Mutating an antibody Fv against a Haloferax MarR regulator

This site on a MarR family transcriptional regulator from Haloferax places acidic side chains beside a partly nonpolar helical surface. A binder has to cover the nonpolar patch while compensating any carboxylates it takes out of water. All structures and binding changes here are computational predictions, not observations.

Target sequence: MTPEQGGHTPLSPRAKQAFEHLQPIIDEYESGMPVTDARQQLQSADQDPDAVDELLNKGYLYEVEGRVYVT

Starting Fv: VH: QVQLVQSGAEVKKPGASVKVSCKASGYTFTDTTMNWVRQAPGQGLEWMGWIFPKYDATNYAQKVQGRVTMTADTSTSTAYMDLRSLRSDDTAVYYCARRSIDERIKTLDVWGQGTTVTVSS VL: DIVMTQTPLSLSVTPGQPASISCKSSQSLVNRDGNNRLYWYLQKPGQPPQLLIYKASNRFSGVPDRFSGSGSGTDFTLKISRVEAEDVGIYYCMQRIYGPATFGQGTKVEIK

Folding the sequences together gives this model.
């Protein structure tokens, strides 16, 4: 099941996969991961880079000045 | 008990490449990042990048972007740093260092012994 | 990149006397969780760096209590209450909050 992060809107299978992939990597950046790097990371992992948009829209990630954070 | 053991010293000519290995033991290799830090003779420490072995994710310092490749072999718990197009100012001791798995610490807590790479004509 | 500036760059200390090293960052090191992402390392002669202090003020496991870290934001200090012969080496501050991790220039501590 998708972790509770204050928003409980279900993720599509592709976005769930993307969140599980990105979350520990974003945590490594401390001050947020550049959005472009997040999309490239998904593409390099043969995932859909556009899944970042669903994660942002559903509140699993948020963006400040071109960087994404786990909500 | 956590240990990082690096490959031996290398002497290279300008334009060559070097690949340094770092074998990890005493922890779950895939649980955290492996970082590479170098130190030119008589100089301070310079972070080069990290690899997160579980995700094959890398983050490189801008100064070495395009010349460095960091890889990991999870079957042998070994990280590699491949630096290409070597220049004399790449002469340094190269360290691997893991990020602590303790969430309270969040920094490099165990370092390898260092690998001296000398680039000279 | 965040610039880390250490002062002094060299210290010569009488055994048993205190030492103090300043580290200043070009930007605030306070993370969203309220902790300062500032770290102190000691590199003894011929050895790799070893972690002394994490998150500005916490001693790493096995580090003697004569070492203490303090400061917040952009101004940090490492203190050694009574310098011993085994404390000789180069001390580095490091930030790990934005972009590439960066180190201060180092402070060489030696016994006179």
């Amino acid at each position: 099941m998708t972790p509770e992060q204050g928003g409980h809107t279900p993720l599509s299978p592709r976005a769930k996969q993307a969140f599980e992939h990105l979350q520990p990597i974003i945590d490594e950046y401390e001050s947020g991961m550049p959005v472009t790097d997040a999309r490239q990371q998904l593409q390099s992992a043969d995932q859909d880079p556009d899944a970042v948009d669903e994660l942002l829209n559903k509140g699993y990630l948020y963006e400040v000045e071109g960087r994404v954070y786990v909500t | 008990q956590v240990q990082l053991v690096q490959s031996g010293a290398e002497v290279k000519k300008p334009g060559a490449s070097v690949k340094v290995s770092c074998k990890a033991s005493g922890y779950t290799f895939t649980d955290t990042t492996m970082n590479w830090v170098r130190q030119a003779p008589g100089q301070g420490l310079e972070w080069m990048g990290w690899i997160f072995p579980k995700y094959d994710a890398t983050n490189y310092a801008q100064k070495v972007q395009g010349r460095v490749t960091m890889t990991a072999d999870t079957s042998t718990s070994t990280a590699y740093m491949d630096l290409r197009s070597l220049r004399s100012d790449d002469t340094a001791v190269y360290y691997c260092a893991r990020r602590s798995i303790d969430e309270r610490i969040k920094t490099l807590d165990v370092w390898g012994q260092g690998t001296t790479v000398t680039v000279s004509s | 990149d965040i610039v880390m500036t250490q002062t002094p760059l060299s210290l010569s200390v009488t055994p048993g006397q205190p030492a103090s090293i300043s580290c200043k960052s070009s930007q605030s090191l306070v993370n969203r969780d309220g902790n300062n992402r500032l770290y102190w390392y000691l590199q003894k002669p011929g050895q790799p760096p070893q972690l002394l202090i994490y998150k500005a003020s916490n001693r790493f496991s096995g580090v003697p209590d004569r070492f203490s870290g303090s400061g917040s934001g952009t101004d940090f200090t490492l203190k050694i209450s009574r310098v011993e012969a085994e404390d000789v080496g180069i001390y580095y501050c490091m930030q790990r909050i934005y972009g590439p991790a960066t180190f201060g220039q180092g402070t060489k501590v030696e016994i006179k």

Numbering is sequential along each chain, not by an antibody scheme. At the start, heavy-chain CDR-H2 lies against target H21, P24, I25 and Y29. Heavy-chain T33, W50 and R99 and light-chain R96 surround target E28, while light-chain R37 pairs with target E30. Each round mutates the incumbent, the best design so far, and only an improvement replaces it.

1. Against the incumbent, heavy-chain W50N+Y55W with light-chain R32W+R96Y is predicted to lose heavily on binding. The variant cannot be placed reliably. It gives up the heavy-chain W50 ring against target E28 and Y29 and the light-chain R96 charge opposite E28. Both are plausible costs, but the mutations cannot be judged separately.

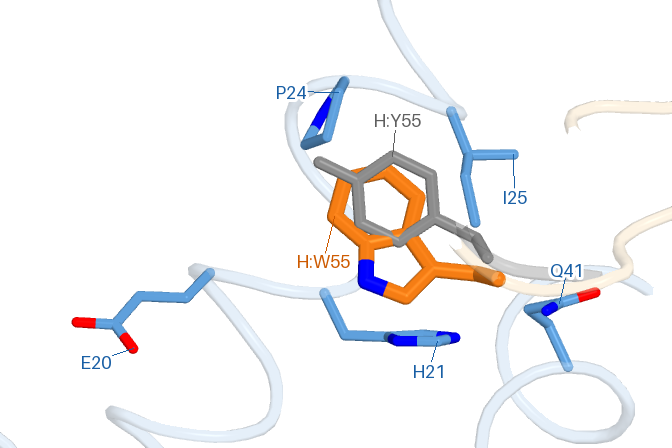
Heavy-chain Y55W, overlaid on the incumbent's pose, with the old side chain gray, the new one orange, and target E20, H21, P24, I25 and Q41 blue. In every panel, a dashed line is a polar contact in that particular model; some don't hold up in repeat predictions, and the text doesn't count them.

2. Heavy-chain F52W is expected to make essentially no difference to binding. The larger ring keeps target P24 and reaches E28, but heavy-chain Y55 loses target P24 and heavy-chain A57 loses target I25. Gain and loss may cancel, and the starting design stays.

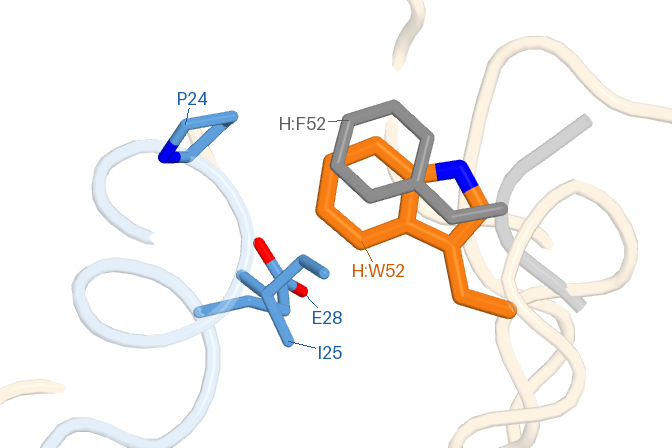
Heavy-chain F52W with target P24, I25 and E28.

3. The variant with heavy-chain Y55P+K106F and light-chain R37Y+I97Q is predicted to be a much weaker binder. No dependable pose emerges. Proline removes the ring covering target H21, P24 and I25, and tyrosine cannot reproduce the light-chain R37 salt bridge to target E30, though neither effect is isolated.

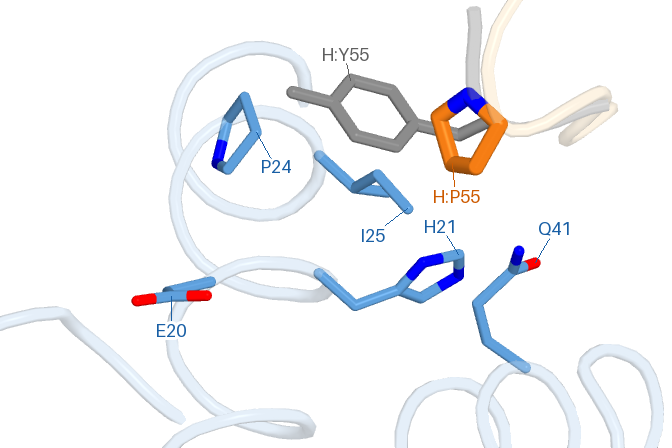
Heavy-chain Y55P, overlaid on the incumbent's pose, with target E20, H21, P24, I25 and Q41.

4. The heavy-chain F52L variant is expected to bind less tightly than the incumbent. Phenylalanine rests on target P24, whereas the leucine variant has no clear placement. Aromatic faces stack well on proline rings, so hydrophobicity alone may be insufficient here.

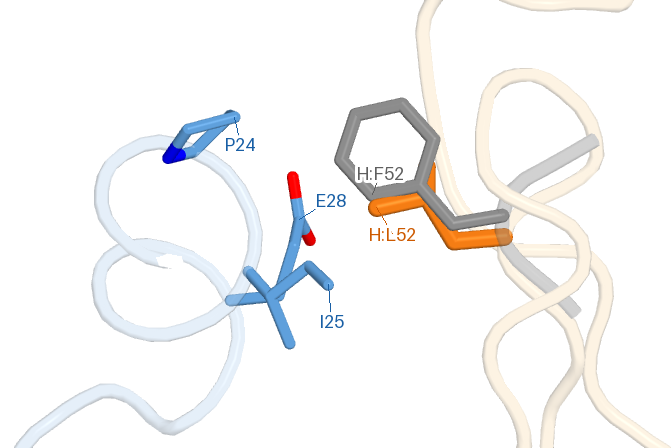
Heavy-chain F52L with target P24, I25 and E28.

5. After light-chain R96K, the binder is predicted to hold the target more loosely. This CDR-L3 arginine forms a salt bridge with target E28. Lysine keeps the charge yet leaves the pose uncertain, suggesting that the reach or hydrogen-bond geometry of the guanidinium matters.

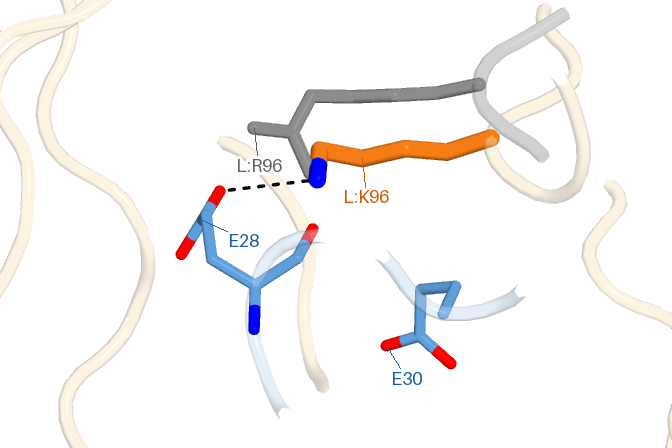
Light-chain R96K with target E28 and E30.

6. Against the incumbent, heavy-chain T33A is computed to lose on binding. The CDR-H1 threonine both touches target E28 and hydrogen-bonds to it. The alanine variant gives no trustworthy pose, but removing the hydroxyl presumably costs the carboxylate a partner.

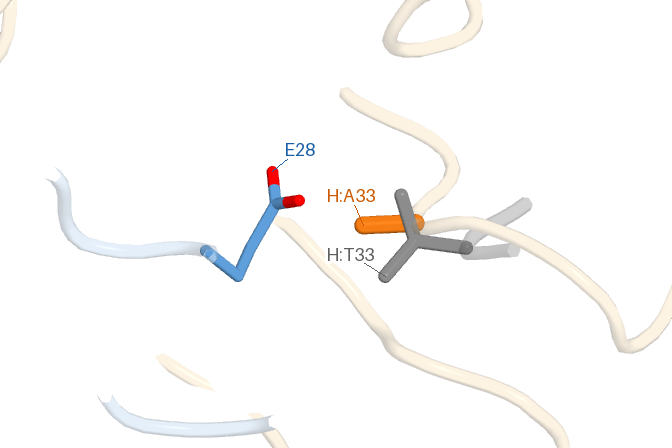
Heavy-chain T33A with target E28.

7. Heavy-chain K106G is predicted to impair binding severely. The lysine only grazes target E30 and the variant has no reliable pose, so contacts do not explain so large a loss. Its charge may act at a distance, or glycine may loosen CDR-H3.

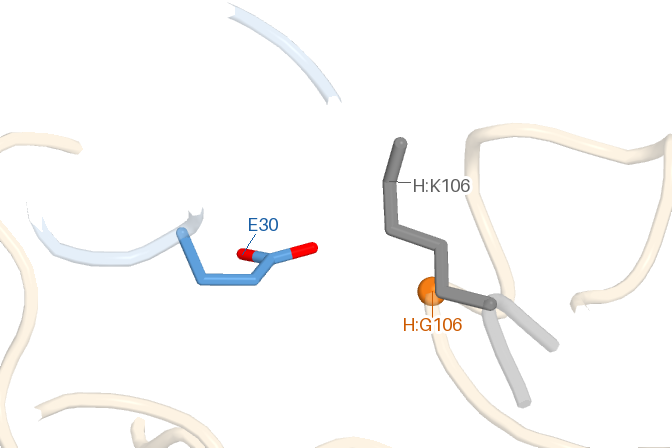
Heavy-chain K106G with target E30.

8. The light-chain Y98F variant is modelled as a stronger binder and becomes the incumbent. Both rings lie against target S31, so the contacts offer no explanation. Perhaps the tyrosine hydroxyl sheds water on binding without finding a hydrogen bond in return.

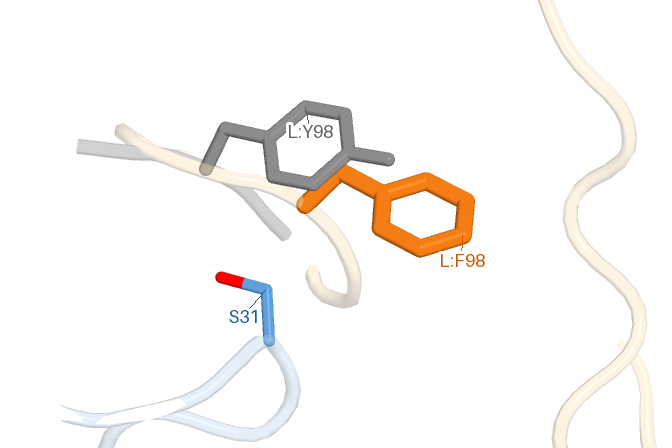
Light-chain Y98F with target S31.

9. The heavy-chain F52W variant, now carrying light-chain F98, is expected to bind less tightly than the incumbent. Tryptophan again adds target E28 to its contact with P24, so the loss has no visible cause. Extra contact is no guarantee of improvement, and the mutation is dropped.

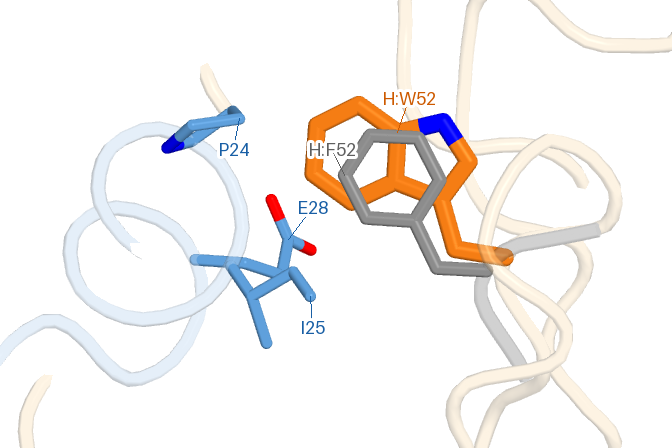
Heavy-chain F52W beside target P24, I25 and E28.

10. After light-chain R32N, the computed hold on the target is far looser. This CDR-L1 arginine brushes target Y62 and V70, while asparagine brushes only Y62. A backbone hydrogen bond between light-chain I97 and target S31 also disappears, suggesting that the disturbance spreads to CDR-L3.

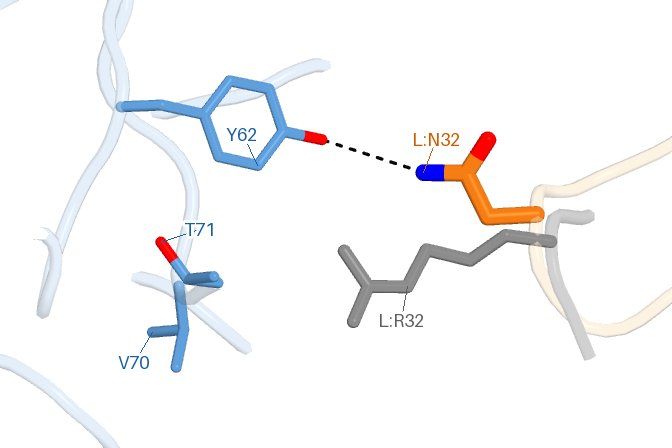
Light-chain R32N with target Y62, V70 and T71.

11. Against the incumbent, heavy-chain R104E is expected to tie on binding. Neither side chain makes lasting contact with the target from this CDR-H3 position, which may be why a charge reversal is tolerated. It is not carried forward from this round.

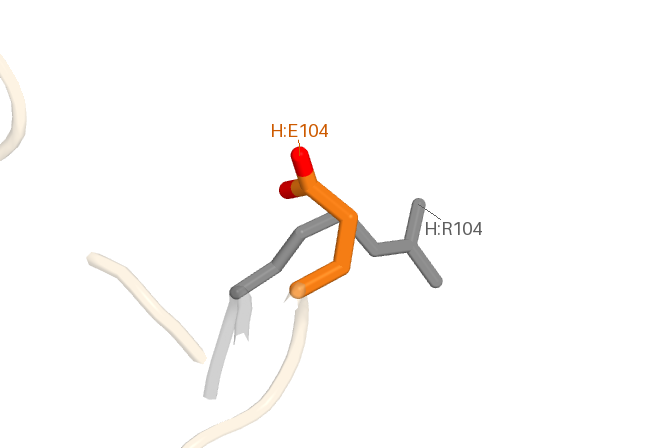
Heavy-chain R104E, with no target residue close enough to draw.

12. Heavy-chain F52W+I101S with light-chain I97M+P100T is predicted to improve binding, and all four mutations enter the incumbent. Heavy-chain W52 spans target P24 and E28. Light-chain M97 loses the hydrogen bonds to target S31, and neither heavy-chain S101 nor light-chain T100 makes steady target contact. Elsewhere, heavy-chain K106 gains a salt bridge to target E30 and a hydrogen bond to the target D27 backbone, and light-chain N31 now hydrogen-bonds to E30. The loops may settle better around that carboxylate, but this round credits no single mutation.

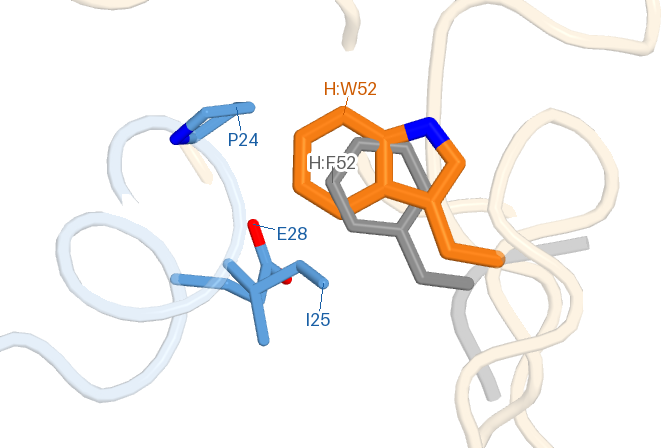
Heavy-chain F52W with target P24, I25 and E28.

13. The variant with heavy-chain Y55K and light-chain N31Y+F98L+G99T is predicted to be a much weaker binder. Its placement is uncertain, and the cause may be shared. The mutations put at risk the aromatic cover on the target helix, a hydrogen bond to target E30, and the backbone hydrogen bonds from light-chain F98 and G99 to target Y29.

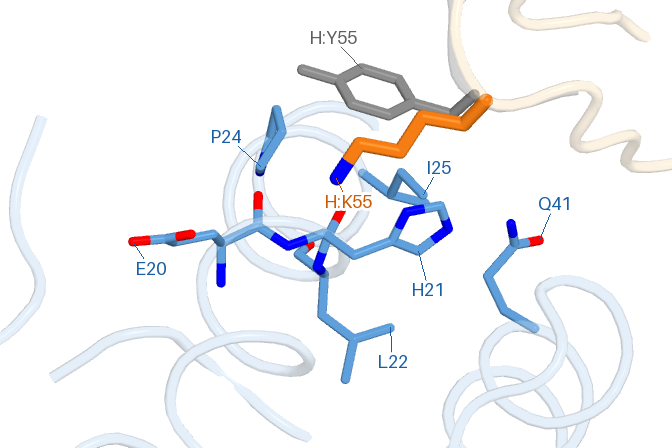
Heavy-chain Y55K, overlaid on the incumbent's pose, with target E20, H21, L22, P24, I25 and Q41.

14. The light-chain G99L variant is expected to bind far less tightly than the incumbent. The glycine pairs backbone to backbone with target Y29, and leucine yields no convincing pose. So close an approach probably leaves no room for a bulky side chain, or needs a conformation that favors glycine.

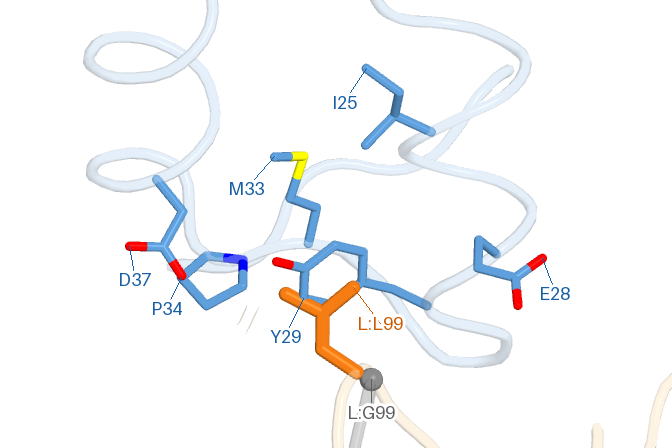
Light-chain G99L, overlaid on the incumbent's pose, with target I25, E28, Y29, M33, P34 and D37.

15. After heavy-chain R104E, the binder is predicted to hold the target more tightly, and it becomes the incumbent. Neither residue engages the target steadily, so contacts do not explain the gain. Since the same mutation ties in round 11, an indirect effect that depends on the surrounding loops seems plausible.

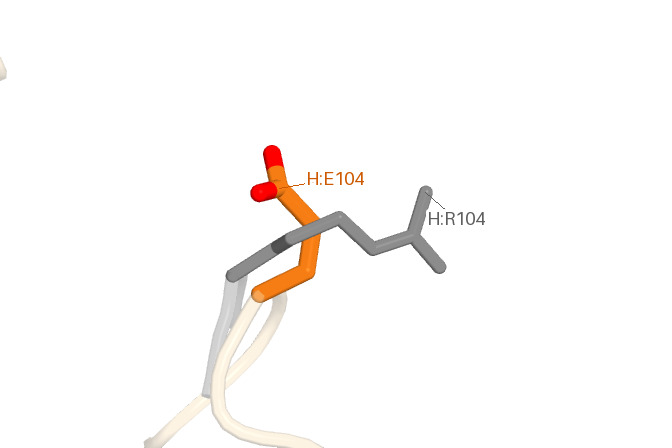
Heavy-chain R104E, with no target residue near enough to show.

16. Against the incumbent, heavy-chain A57Q+K106H with light-chain R37H+M97E is computed to lose badly on binding. The pose shifts, and heavy-chain Q57 trades packing against target I25 for hydrogen bonds to target Y29, D37 and Q41. Target E30 loses its salt bridges to heavy-chain K106 and light-chain R37 and R96, along with its hydrogen bond to light-chain N31. Histidines, being mostly neutral, are probably poor substitutes for the cations, although their share of the loss is not isolated.

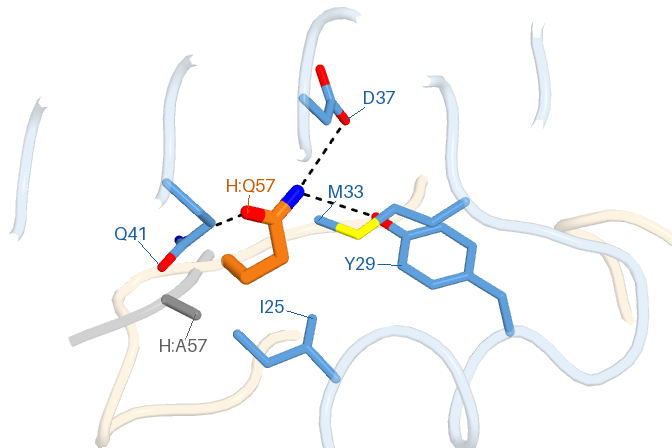
Heavy-chain A57Q with target I25, Y29, M33, D37 and Q41.

17. Light-chain N31Y is expected to impair binding greatly. The asparagine hydrogen-bonds to target E30, whereas tyrosine presses against that residue and bonds to its backbone. The salt bridge from heavy-chain K106 to E30 is lost, so the ring may disrupt a charge pair worth more than its own contacts.

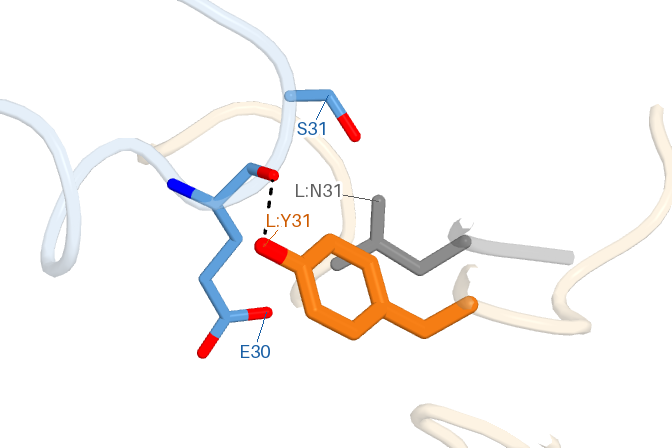
Light-chain N31Y with target E30 and S31.

18. The heavy-chain W52F variant is modelled as a weaker binder, so tryptophan stays. Phenylalanine keeps target P24 but loses E28, and heavy-chain K106 no longer packs against target E30. This reversion isolates a benefit of tryptophan in the present background. Given the tie in round 2 and the loss in round 9, that benefit seems to depend on the other mutations acquired since.

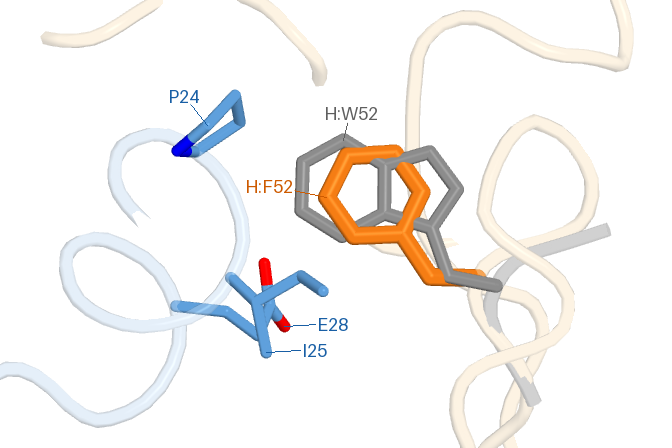
Heavy-chain W52F with target P24, I25 and E28.

The best design overall comes from round 15 and carries heavy-chain F52W+I101S+R104E and light-chain I97M+Y98F+P100T. It is predicted to bind far better than the start, and its interface is modelled with confidence.

Final Fv: VH: QVQLVQSGAEVKKPGASVKVSCKASGYTFTDTTMNWVRQAPGQGLEWMGWIWPKYDATNYAQKVQGRVTMTADTSTSTAYMDLRSLRSDDTAVYYCARRSSDEEIKTLDVWGQGTTVTVSS VL: DIVMTQTPLSLSVTPGQPASISCKSSQSLVNRDGNNRLYWYLQKPGQPPQLLIYKASNRFSGVPDRFSGSGSGTDFTLKISRVEAEDVGIYYCMQRMFGTATFGQGTKVEIK

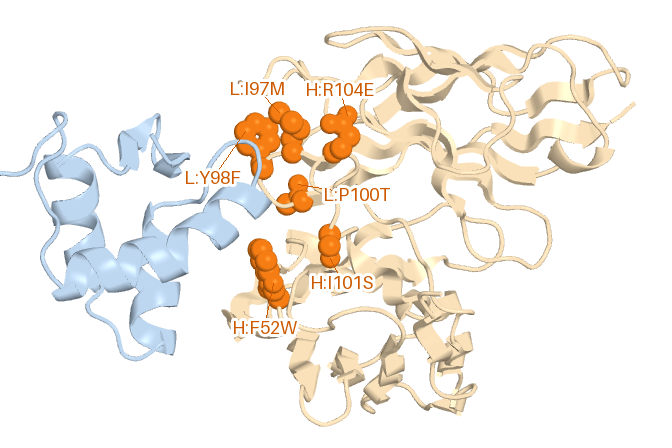
The final complex, with the target pale blue, the binder pale orange, and side chains that differ from the start as orange spheres.

The predictions favor a binder that surrounds both target glutamates with cations and hydrogen-bond donors. For target E28, these are heavy-chain T33 and R99 and light-chain R96, where arginine does better than lysine. For target E30, they are heavy-chain K106, light-chain R37 and R96, and the compact amide of light-chain N31. Arginine also suits light-chain position 32, which in the final model hydrogen-bonds to target Y62 and the V70 backbone.

Over the target helix, the favored design keeps aromatics at heavy-chain 50, 52 and 55, with tryptophan preferred at 52 only in the later background. Light-chain F98 lies against target S31 and R67, and together with light-chain G99 it pairs with the backbone of target Y29. The predictions argue against removing the glutamates' partners, putting leucine at heavy-chain 52, or adding bulk at light-chain 31 or 99. They also favor retesting a mutation once its surroundings have changed.